# Nanobody variants against rice phosphopantothenate--cysteine ligase 2

The binder covers a mostly helical surface of phosphopantothenate--cysteine ligase 2 from Oryza sativa subsp. japonica, where aspartates and arginines lie beside alanine, leucine and methionine side chains.

Target sequence: MAADPTTGGGEAESFFRAAPPLRDQDRVAGDLADFVARHSGSGGGGRLAGVVCVTSGGTTVPLEQRCVRYIDNFSSGQRGAASTEYFLKAGYAVIFIYRRGSKQPYCRFLPEDSFLDLFELGEESDIQVPESHAAVVKTAIRNYRKAIDEGLLLKLPFTTIFEYLQLLQMVGTAMNCLGRQGMFYLAAAVSDFYVPWESMAKHKIESASGPLNMQLNQVPKMLFILRKQWAPSAFCVSFKLETDPDILLQKAEAALRKYGMNVVVANELANYKDVVVMVTSNGRTTVRRPSKEDDVEEQLIDLLVEMHSEHIMQLNQDVHKLT

Starting nanobody (VHH): EVQLVESGGGVVQPGGSLRLSCAASGFTFSTYALYWYRQAAGIERELIASIYRSGSTNYVDSVKGRFTISRDNSENTMYLQMNSLRAEDTGLYYCATPYWLSGKYEDYWGQGTLVTVSS

Predicted complex (target, then binder):
Amino acid sequence: MAADPTTGGGEAESFFRAAPPLRDQDRVAGDLADFVARHSGSGGGGRLAGVVCVTSGGTTVPLEQRCVRYIDNFSSGQRGAASTEYFLKAGYAVIFIYRRGSKQPYCRFLPEDSFLDLFELGEESDIQVPESHAAVVKTAIRNYRKAIDEGLLLKLPFTTIFEYLQLLQMVGTAMNCLGRQGMFYLAAAVSDFYVPWESMAKHKIESASGPLNMQLNQVPKMLFILRKQWAPSAFCVSFKLETDPDILLQKAEAALRKYGMNVVVANELANYKDVVVMVTSNGRTTVRRPSKEDDVEEQLIDLLVEMHSEHIMQLNQDVHKLT
Amino acid sequence: EVQLVESGGGVVQPGGSLRLSCAASGFTFSTYALYWYRQAAGIERELIASIYRSGSTNYVDSVKGRFTISRDNSENTMYLQMNSLRAEDTGLYYCATPYWLSGKYEDYWGQGTLVTVSS
Repeated sequence: MAADPTTGGGEAESFFRAAPPLRDQDRVAGDLADFVARHSGSGGGGRLAGVVCVTSGGTTVPLEQRCVRYIDNFSSGQRGAASTEYFLKAGYAVIFIYRRGSKQPYCRFLPEDSFLDLFELGEESDIQVPESHAAVVKTAIRNYRKAIDEGLLLKLPFTTIFEYLQLLQMVGTAMNCLGRQGMFYLAAAVSDFYVPWESMAKHKIESASGPLNMQLNQVPKMLFILRKQWAPSAFCVSFKLETDPDILLQKAEAALRKYGMNVVVANELANYKDVVVMVTSNGRTTVRRPSKEDDVEEQLIDLLVEMHSEHIMQLNQDVHKLT
Repeated sequence: EVQLVESGGGVVQPGGSLRLSCAASGFTFSTYALYWYRQAAGIERELIASIYRSGSTNYVDSVKGRFTISRDNSENTMYLQMNSLRAEDTGLYYCATPYWLSGKYEDYWGQGTLVTVSS
């Protein structure tokens, strides 16, 4: 049953009215305004290929206002972190909306549970990086510092579905002035349901009270709002992940048309690191990594950058006329 | 109108070297990723090297350290330097590019150039 595209606006307003206030909203708004102004028009840096909002990781749904427990829509953030690195390499400025604790750009190959193995104490308690790791760590620091110091990477953390959608609204509306130069790369795993903030218990729910009954509301379909109101000219990429390959491409094609996406990237859960299918209104393109030590995101981002370049220049219209 | 023309193939002894070229026309060369594929007899084409718009390169394990992909955007030409050739490197070598036209992505291929490594 298809949702009515026009009903999302009222549900979205109700969601935001009922949501807890975003921490540090004024600072985030200021940082975002500065970032967008820096990269809008030709006067700022000159040779920017575009501006992309990458979303990464998974949202949580708090069960309590002073949250001890939550429902987690897990994602490691690997896709978003890797893609951010390749967008930066392609000359994009990146707004990275990410789940706290998820994979980060330039840090994906660092040990998770053995982080201290990257360090040792030298003489007089100096902190050092062993020679075996020095080249990798130096490269990561250089790339990260370059991205931050040149103002090409803005990182905006979230944990809850409320924080995520509040950040997406702020970024979506701020990027509208970029027109066709803006891209949305929506790789985050977003919850479909939430507990309304006003309905939530203020304190930890006790297990001795017997079965827990909860009413979950549907999260508004913010893809409609993004495409219709916040940034209608932007190049929009979304993701579809399924366990059943027989229905994956059908669902990706349906999502493409329903939400007016420029690209839907279809993933099968069993092999999502090895292969993805890019679905557009005119066809499908399979992207494969050469080996298990390579990132599928490198070719994926190269192709998206090419498609986005055509979107900016409206190349399809010019090519049609020349034939 | 998109055209890719490979050259540089030939017969070489094991341990030898060859340099393949791919001359491209009919599209804006500098904005697209470029690929080399290899096809041995009776086997499907295998992607062996990639060079992206950013200049990044990737290689399949069997050629890492022996083959080098490069591009010259001013000459619309991609290269594959092949060193320390082995008998299993024998096959047809194709250059390819994904091309976006009228909202559709398609792989475009050259005709192939034959490399034979024999003792």

All structures and binding changes are computed predictions, not experimental observations. Numbering is sequential along each chain, and residues belong to the binder unless marked as the target's.

(1) The first variant applies p.Ser54Gly + p.Tyr105Trp to the starting design, which has no reliable pose and thus no assignable contacts. It is predicted to bind better and becomes the baseline, the best design so far, on which the next variants are built. Trp105 in CDR3 rests against target Ala29, Leu32, Ala33, Met170, Thr173 and Ala174, hydrogen-bonding to target Thr173 and the Met170 backbone. Gly54 in CDR2 makes no lasting contact. The larger ring plausibly suits this mostly nonpolar patch, although neither replacement is tested alone.

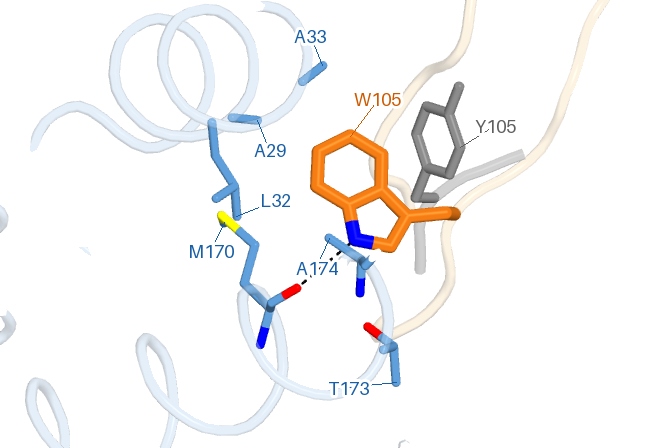
Replacement p.Tyr105Trp (old side chain gray, new orange) near target Met170 and Thr173 (blue), with the old binder superposed on the new pose. These views use one predicted model apiece and draw its polar contacts as dashes; the text follows the consensus of the predictions, so the two can differ.

(2) In p.Thr31Arg + p.Ser102Glu + p.Trp105Tyr + p.Glu106Val, the outgoing Thr31 in CDR1 grazes target Asp26 and Gly30, Trp105 occupies the nonpolar patch, and Ser102 and Glu106 lack stable contacts. The calculation disfavors the variant, and it is dropped. No dependable pose emerges, so contacts cannot explain the result.

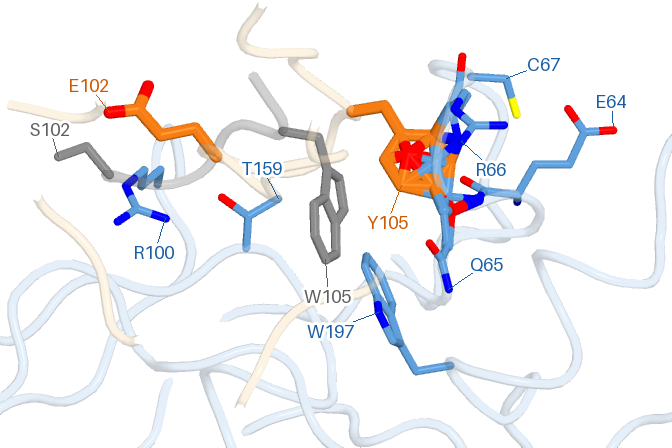
Replacements p.Trp105Tyr + p.Ser102Glu with target Glu64, Arg66 and Trp197, the old binder superposed on the new pose.

(3) The pair p.Thr31Asn + p.Trp105Tyr again alters the lightly touching threonine and the tryptophan on the patch. Binding is predicted to be worse, and the baseline stays. The pose is again uncertain, suggesting that this baseline relies on Trp105 as an anchor.

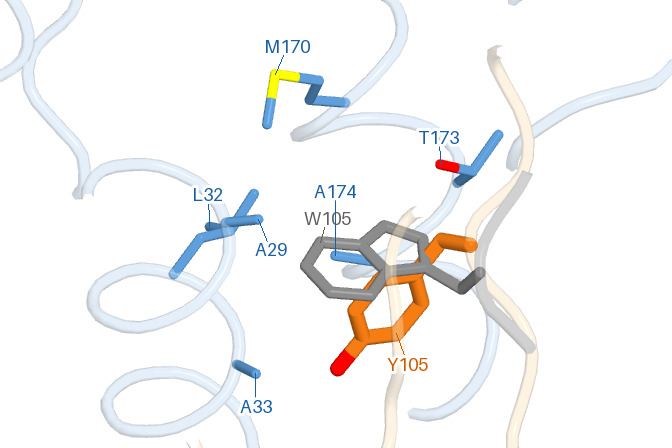
Replacement p.Trp105Tyr beside target Leu32, Met170 and Thr173.

(4) Next comes p.Thr31Arg + p.Ala33Val + p.Asn58Lys + p.Trp105Tyr. Thr31 and Trp105 start as above, Ala33 brushes target Asp34, and Asn58 has no regular partner. This variant is predicted to bind far better and becomes the baseline. Arg31 forms a salt bridge with target Asp31, despite lying against the like-charged target Arg27. Val33 packs against target Asp34 and Ala37, Lys58 just reaches target Ala37, Arg38 and Ser40, and Thr28 and Tyr32 gain hydrogen bonds to target Asp26. Tyr105 covers most of the patch. Because variant 2 also carries Arg31 and Tyr105, their value probably depends on the accompanying replacements.

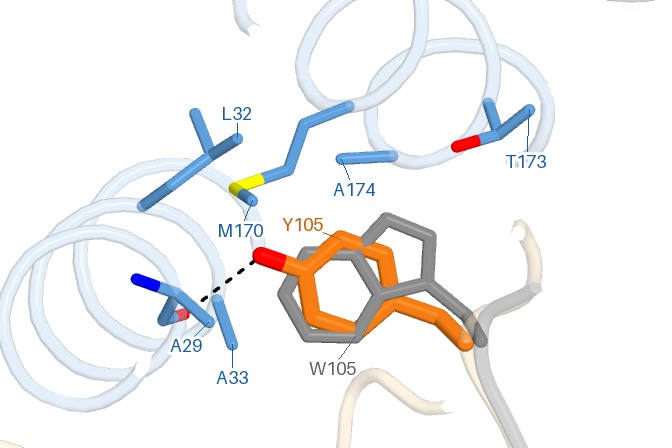
Replacement p.Trp105Tyr among target Ala29, Ala33 and Met170.

(5) The set p.Arg31Thr + p.Val33Gly + p.Lys58Asn changes the residues that meet target Asp31, Asp34 and Arg38, respectively. It is predicted to destabilize the complex greatly and is discarded. The salt bridge, the valine packing and the Thr28 and Tyr32 bonds to target Asp26 disappear. New hydrogen bonds from Tyr35 and the Gly33 backbone to target Asp34 apparently cannot compensate.

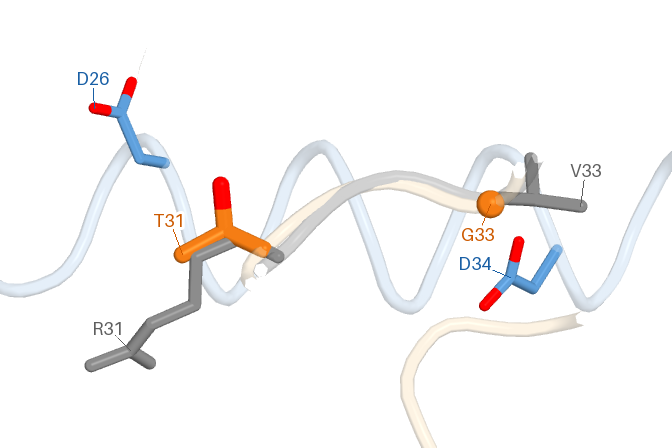
Replacements p.Arg31Thr + p.Val33Gly near target Asp26 and Asp34, the old binder superposed on the new pose.

(6) None of the residues replaced in p.Ser30Asp + p.Gly54Glu + p.Gly55Lys + p.Leu101Val + p.Ser102Glu touches the target consistently. The calculation favors this variant, making it the baseline. The new residues also lack persistent contacts, which leaves the gain unexplained.

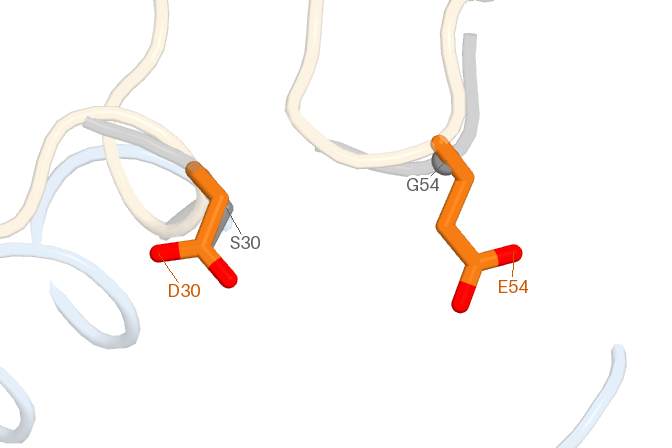
Replacements p.Gly54Glu + p.Ser30Asp, with no target residue near enough to draw.

(7) Before p.Ser56Val + p.Val101Lys + p.Tyr105Trp, Ser56 skims target Arg38, Val101 has no stable partner, and Tyr105 sits on the patch, bonded to the target Ala29 backbone. Predicted binding is far worse, so the baseline holds. Trp105 recovers its earlier contacts and Val56 still only skims target Arg38, but Arg31 loses its salt bridge and Thr28 its backbone bond to target Asp26. These CDR1 losses may account for the decline.

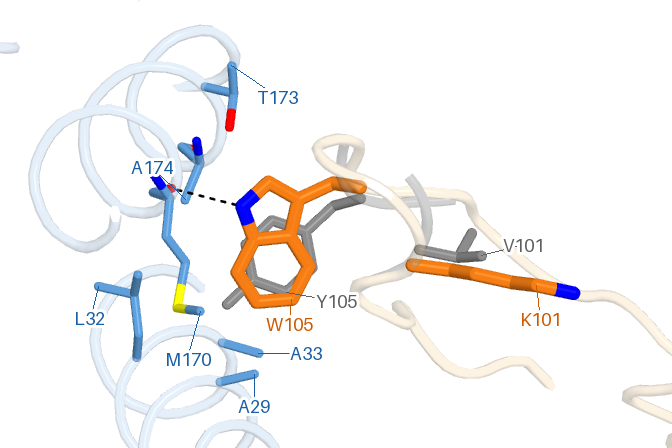
Replacements p.Tyr105Trp + p.Val101Lys with target Ala29, Met170 and Thr173.

(8) The combination p.Val101Lys + p.Lys104Glu + p.Tyr105Trp exchanges the same tyrosine and two CDR3 residues without lasting contacts. Predicted binding is essentially unchanged, and the variant is not retained. Of the new residues only Trp105 engages the target, while Trp100 loses contact with target Ala29, perhaps offsetting any gain.

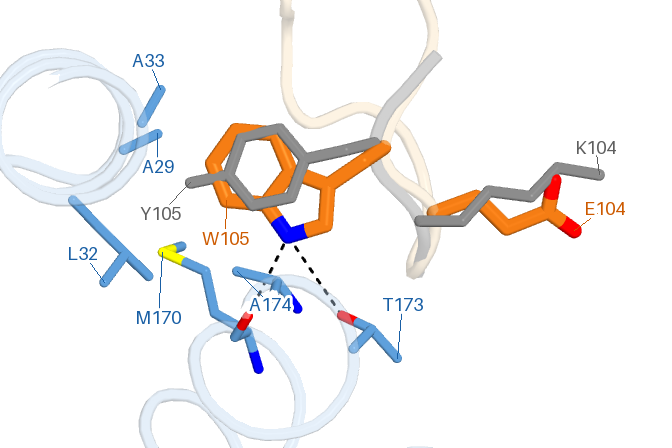
Replacements p.Tyr105Trp + p.Lys104Glu with target Leu32, Met170 and Ala174.

(9) With p.Val101Lys + p.Glu102Ser + p.Tyr105Trp, the tyrosine on the patch is again the only outgoing residue in steady contact. The calculation probably disfavors this variant, which is set aside. Trp105 makes its usual contacts, and Lys101 and Ser102 make no stable ones. The cause is unclear, but tryptophan evidently does not guarantee an advantage over tyrosine.

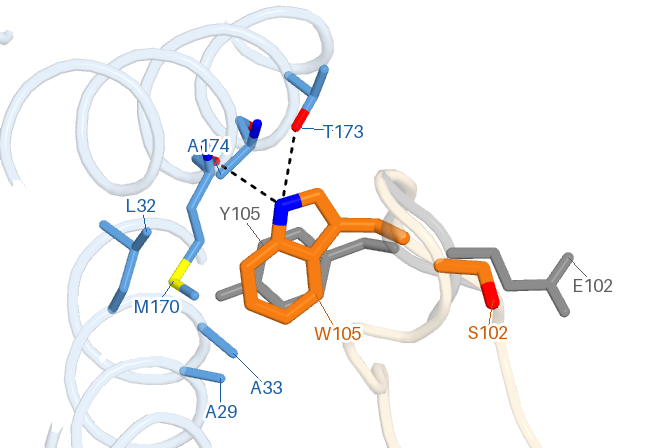
Replacements p.Tyr105Trp + p.Glu102Ser with target Ala33, Met170 and Thr173.

(10) In p.Tyr52Phe + p.Glu54Asp + p.Ser56Thr + p.Val101Thr + p.Tyr105Trp, the outgoing Tyr52 lies against target Asp34, Ala37 and Arg38. Ser56 grazes that arginine, Tyr105 covers the patch, and Glu54 and Val101 lack regular partners. The set is predicted to stabilize the complex slightly and becomes the baseline. Asp54 forms a salt bridge and Thr56 a hydrogen bond with target Arg38. Phe52 preserves the ring packing, and Trp105 regains its two hydrogen bonds, while Trp100 leaves target Ala29. Closer polar pairing with the arginine may contribute, although no replacement is isolated.

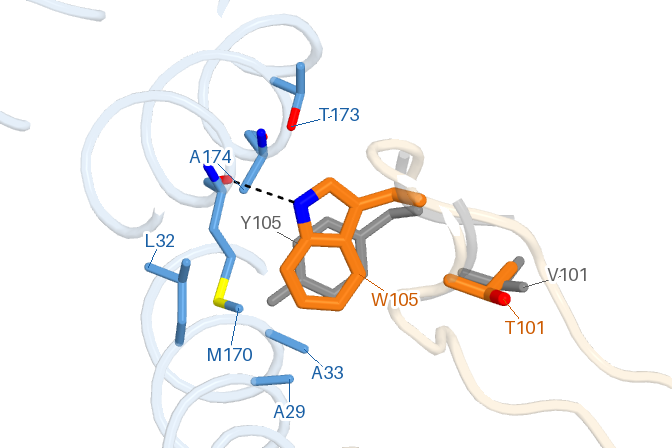
Replacements p.Tyr105Trp + p.Val101Thr with target Ala29, Leu32 and Met170.

(11) The pair p.Asp54Glu + p.Thr101Lys lengthens the acid paired with target Arg38 and replaces a threonine without stable contacts. The calculation shows no real preference, and the baseline remains. Glu54 keeps the salt bridge, which may explain the tolerance, though it approaches the like-charged target Asp34 and Lys58 loses a hydrogen bond to the target Ser40 backbone.

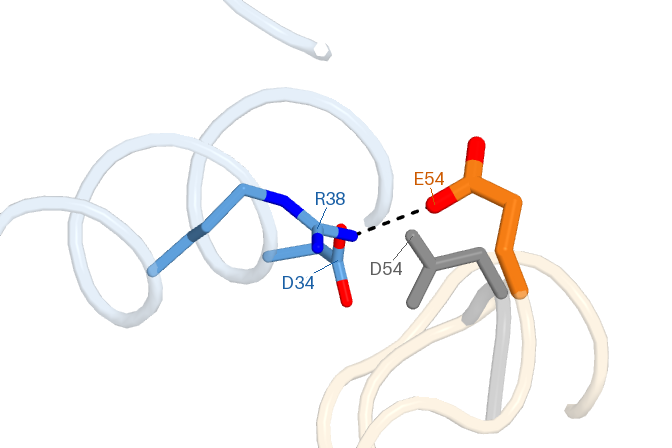
Replacement p.Asp54Glu near target Asp34 and Arg38.

(12) The variant p.Ser50Ala + p.Asp54Glu + p.Thr101Lys repeats that pair and also replaces Ser50, which has no consistent target contact. Predicted binding stays level, and nothing is carried forward. Glu54 now only brushes target Arg38 and Asp149, suggesting that a salt bridge from this position is dispensable.

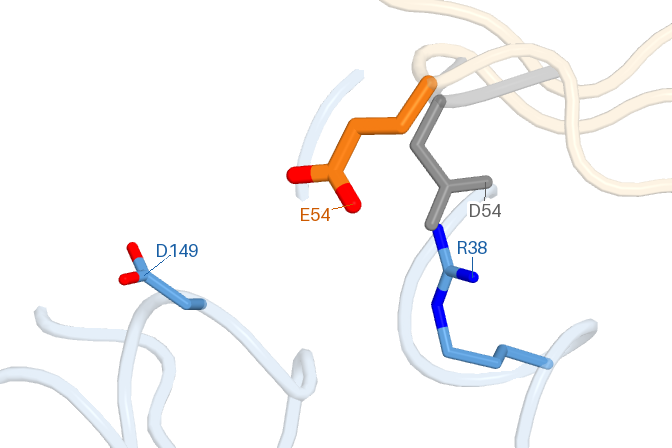
Replacement p.Asp54Glu near target Arg38 and Asp149.

(13) The single replacement p.Arg53His removes a CDR2 arginine that forms a salt bridge with target Asp31 and meets target Asp34 through packing and a backbone hydrogen bond. The computed effect is about neutral, so Arg53 stays. His53 loses the bridge but keeps both contacts with target Asp34 and adds another hydrogen bond to it, possibly an even trade.

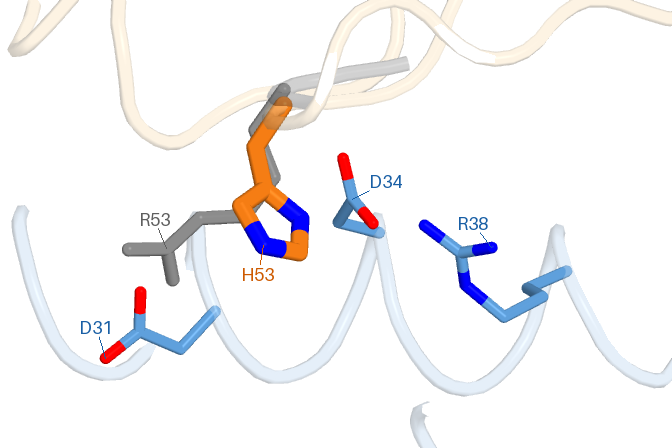
Replacement p.Arg53His beside target Asp31, Asp34 and Arg38.

(14) In p.Trp100Ser, the outgoing CDR3 ring lies against target Gln25, Gln169 and Met170. The variant is predicted to bind worse and is not kept. Ser100 only grazes target Gln25, Ala29 and Met170, probably because it is too small to cover the same surface.

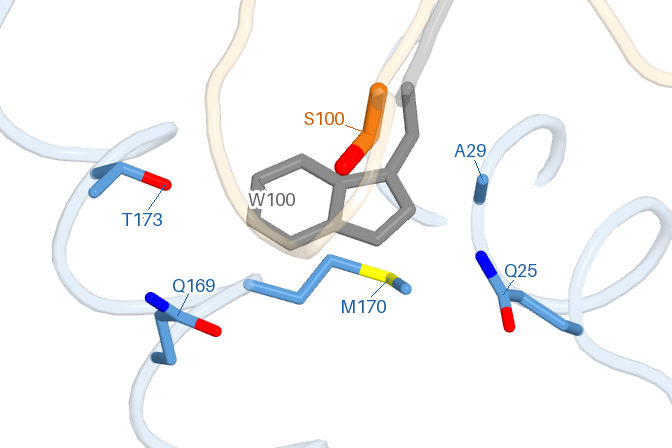
Replacement p.Trp100Ser beside target Gln25, Gln169 and Met170.

Variant 10 is the best design overall. Its interface is modelled with confidence, and it is predicted to bind far better than the starting nanobody.

Final sequence: EVQLVESGGGVVQPGGSLRLSCAASGFTFDRYVLYWYRQAAGIERELIASIFRDKTTKYVDSVKGRFTISRDNSENTMYLQMNSLRAEDTGLYYCATPYWTEGKWEDYWGQGTLVTVSS

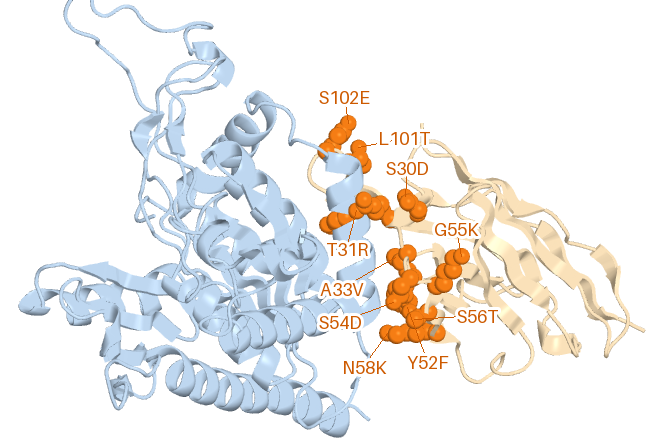
The final complex, with the target pale blue, the binder pale orange and side chains differing from the start as orange spheres.

The predictions favor large aromatic residues in CDR3 around target Met170: tryptophan at position 100, supported by a single replacement, and tryptophan or, in some backgrounds, tyrosine at 105. They also favor Arg31, Val33 and Lys58 as a group, supplying a positive charge for target Asp31, compact packing at target Ala37 and hydrogen bonds to the target backbone. Thr28 and Tyr32 provide polar partners for target Asp26.

Around target Asp34 and Arg38, the calculations accept an aromatic ring at binder position 52, arginine or histidine at 53, either acid at 54 and a small hydroxyl side chain at 56. They argue against serine at 100, against shrinking positions 31, 33 and 58 together and, less certainly because it is never tested alone, against valine at 56.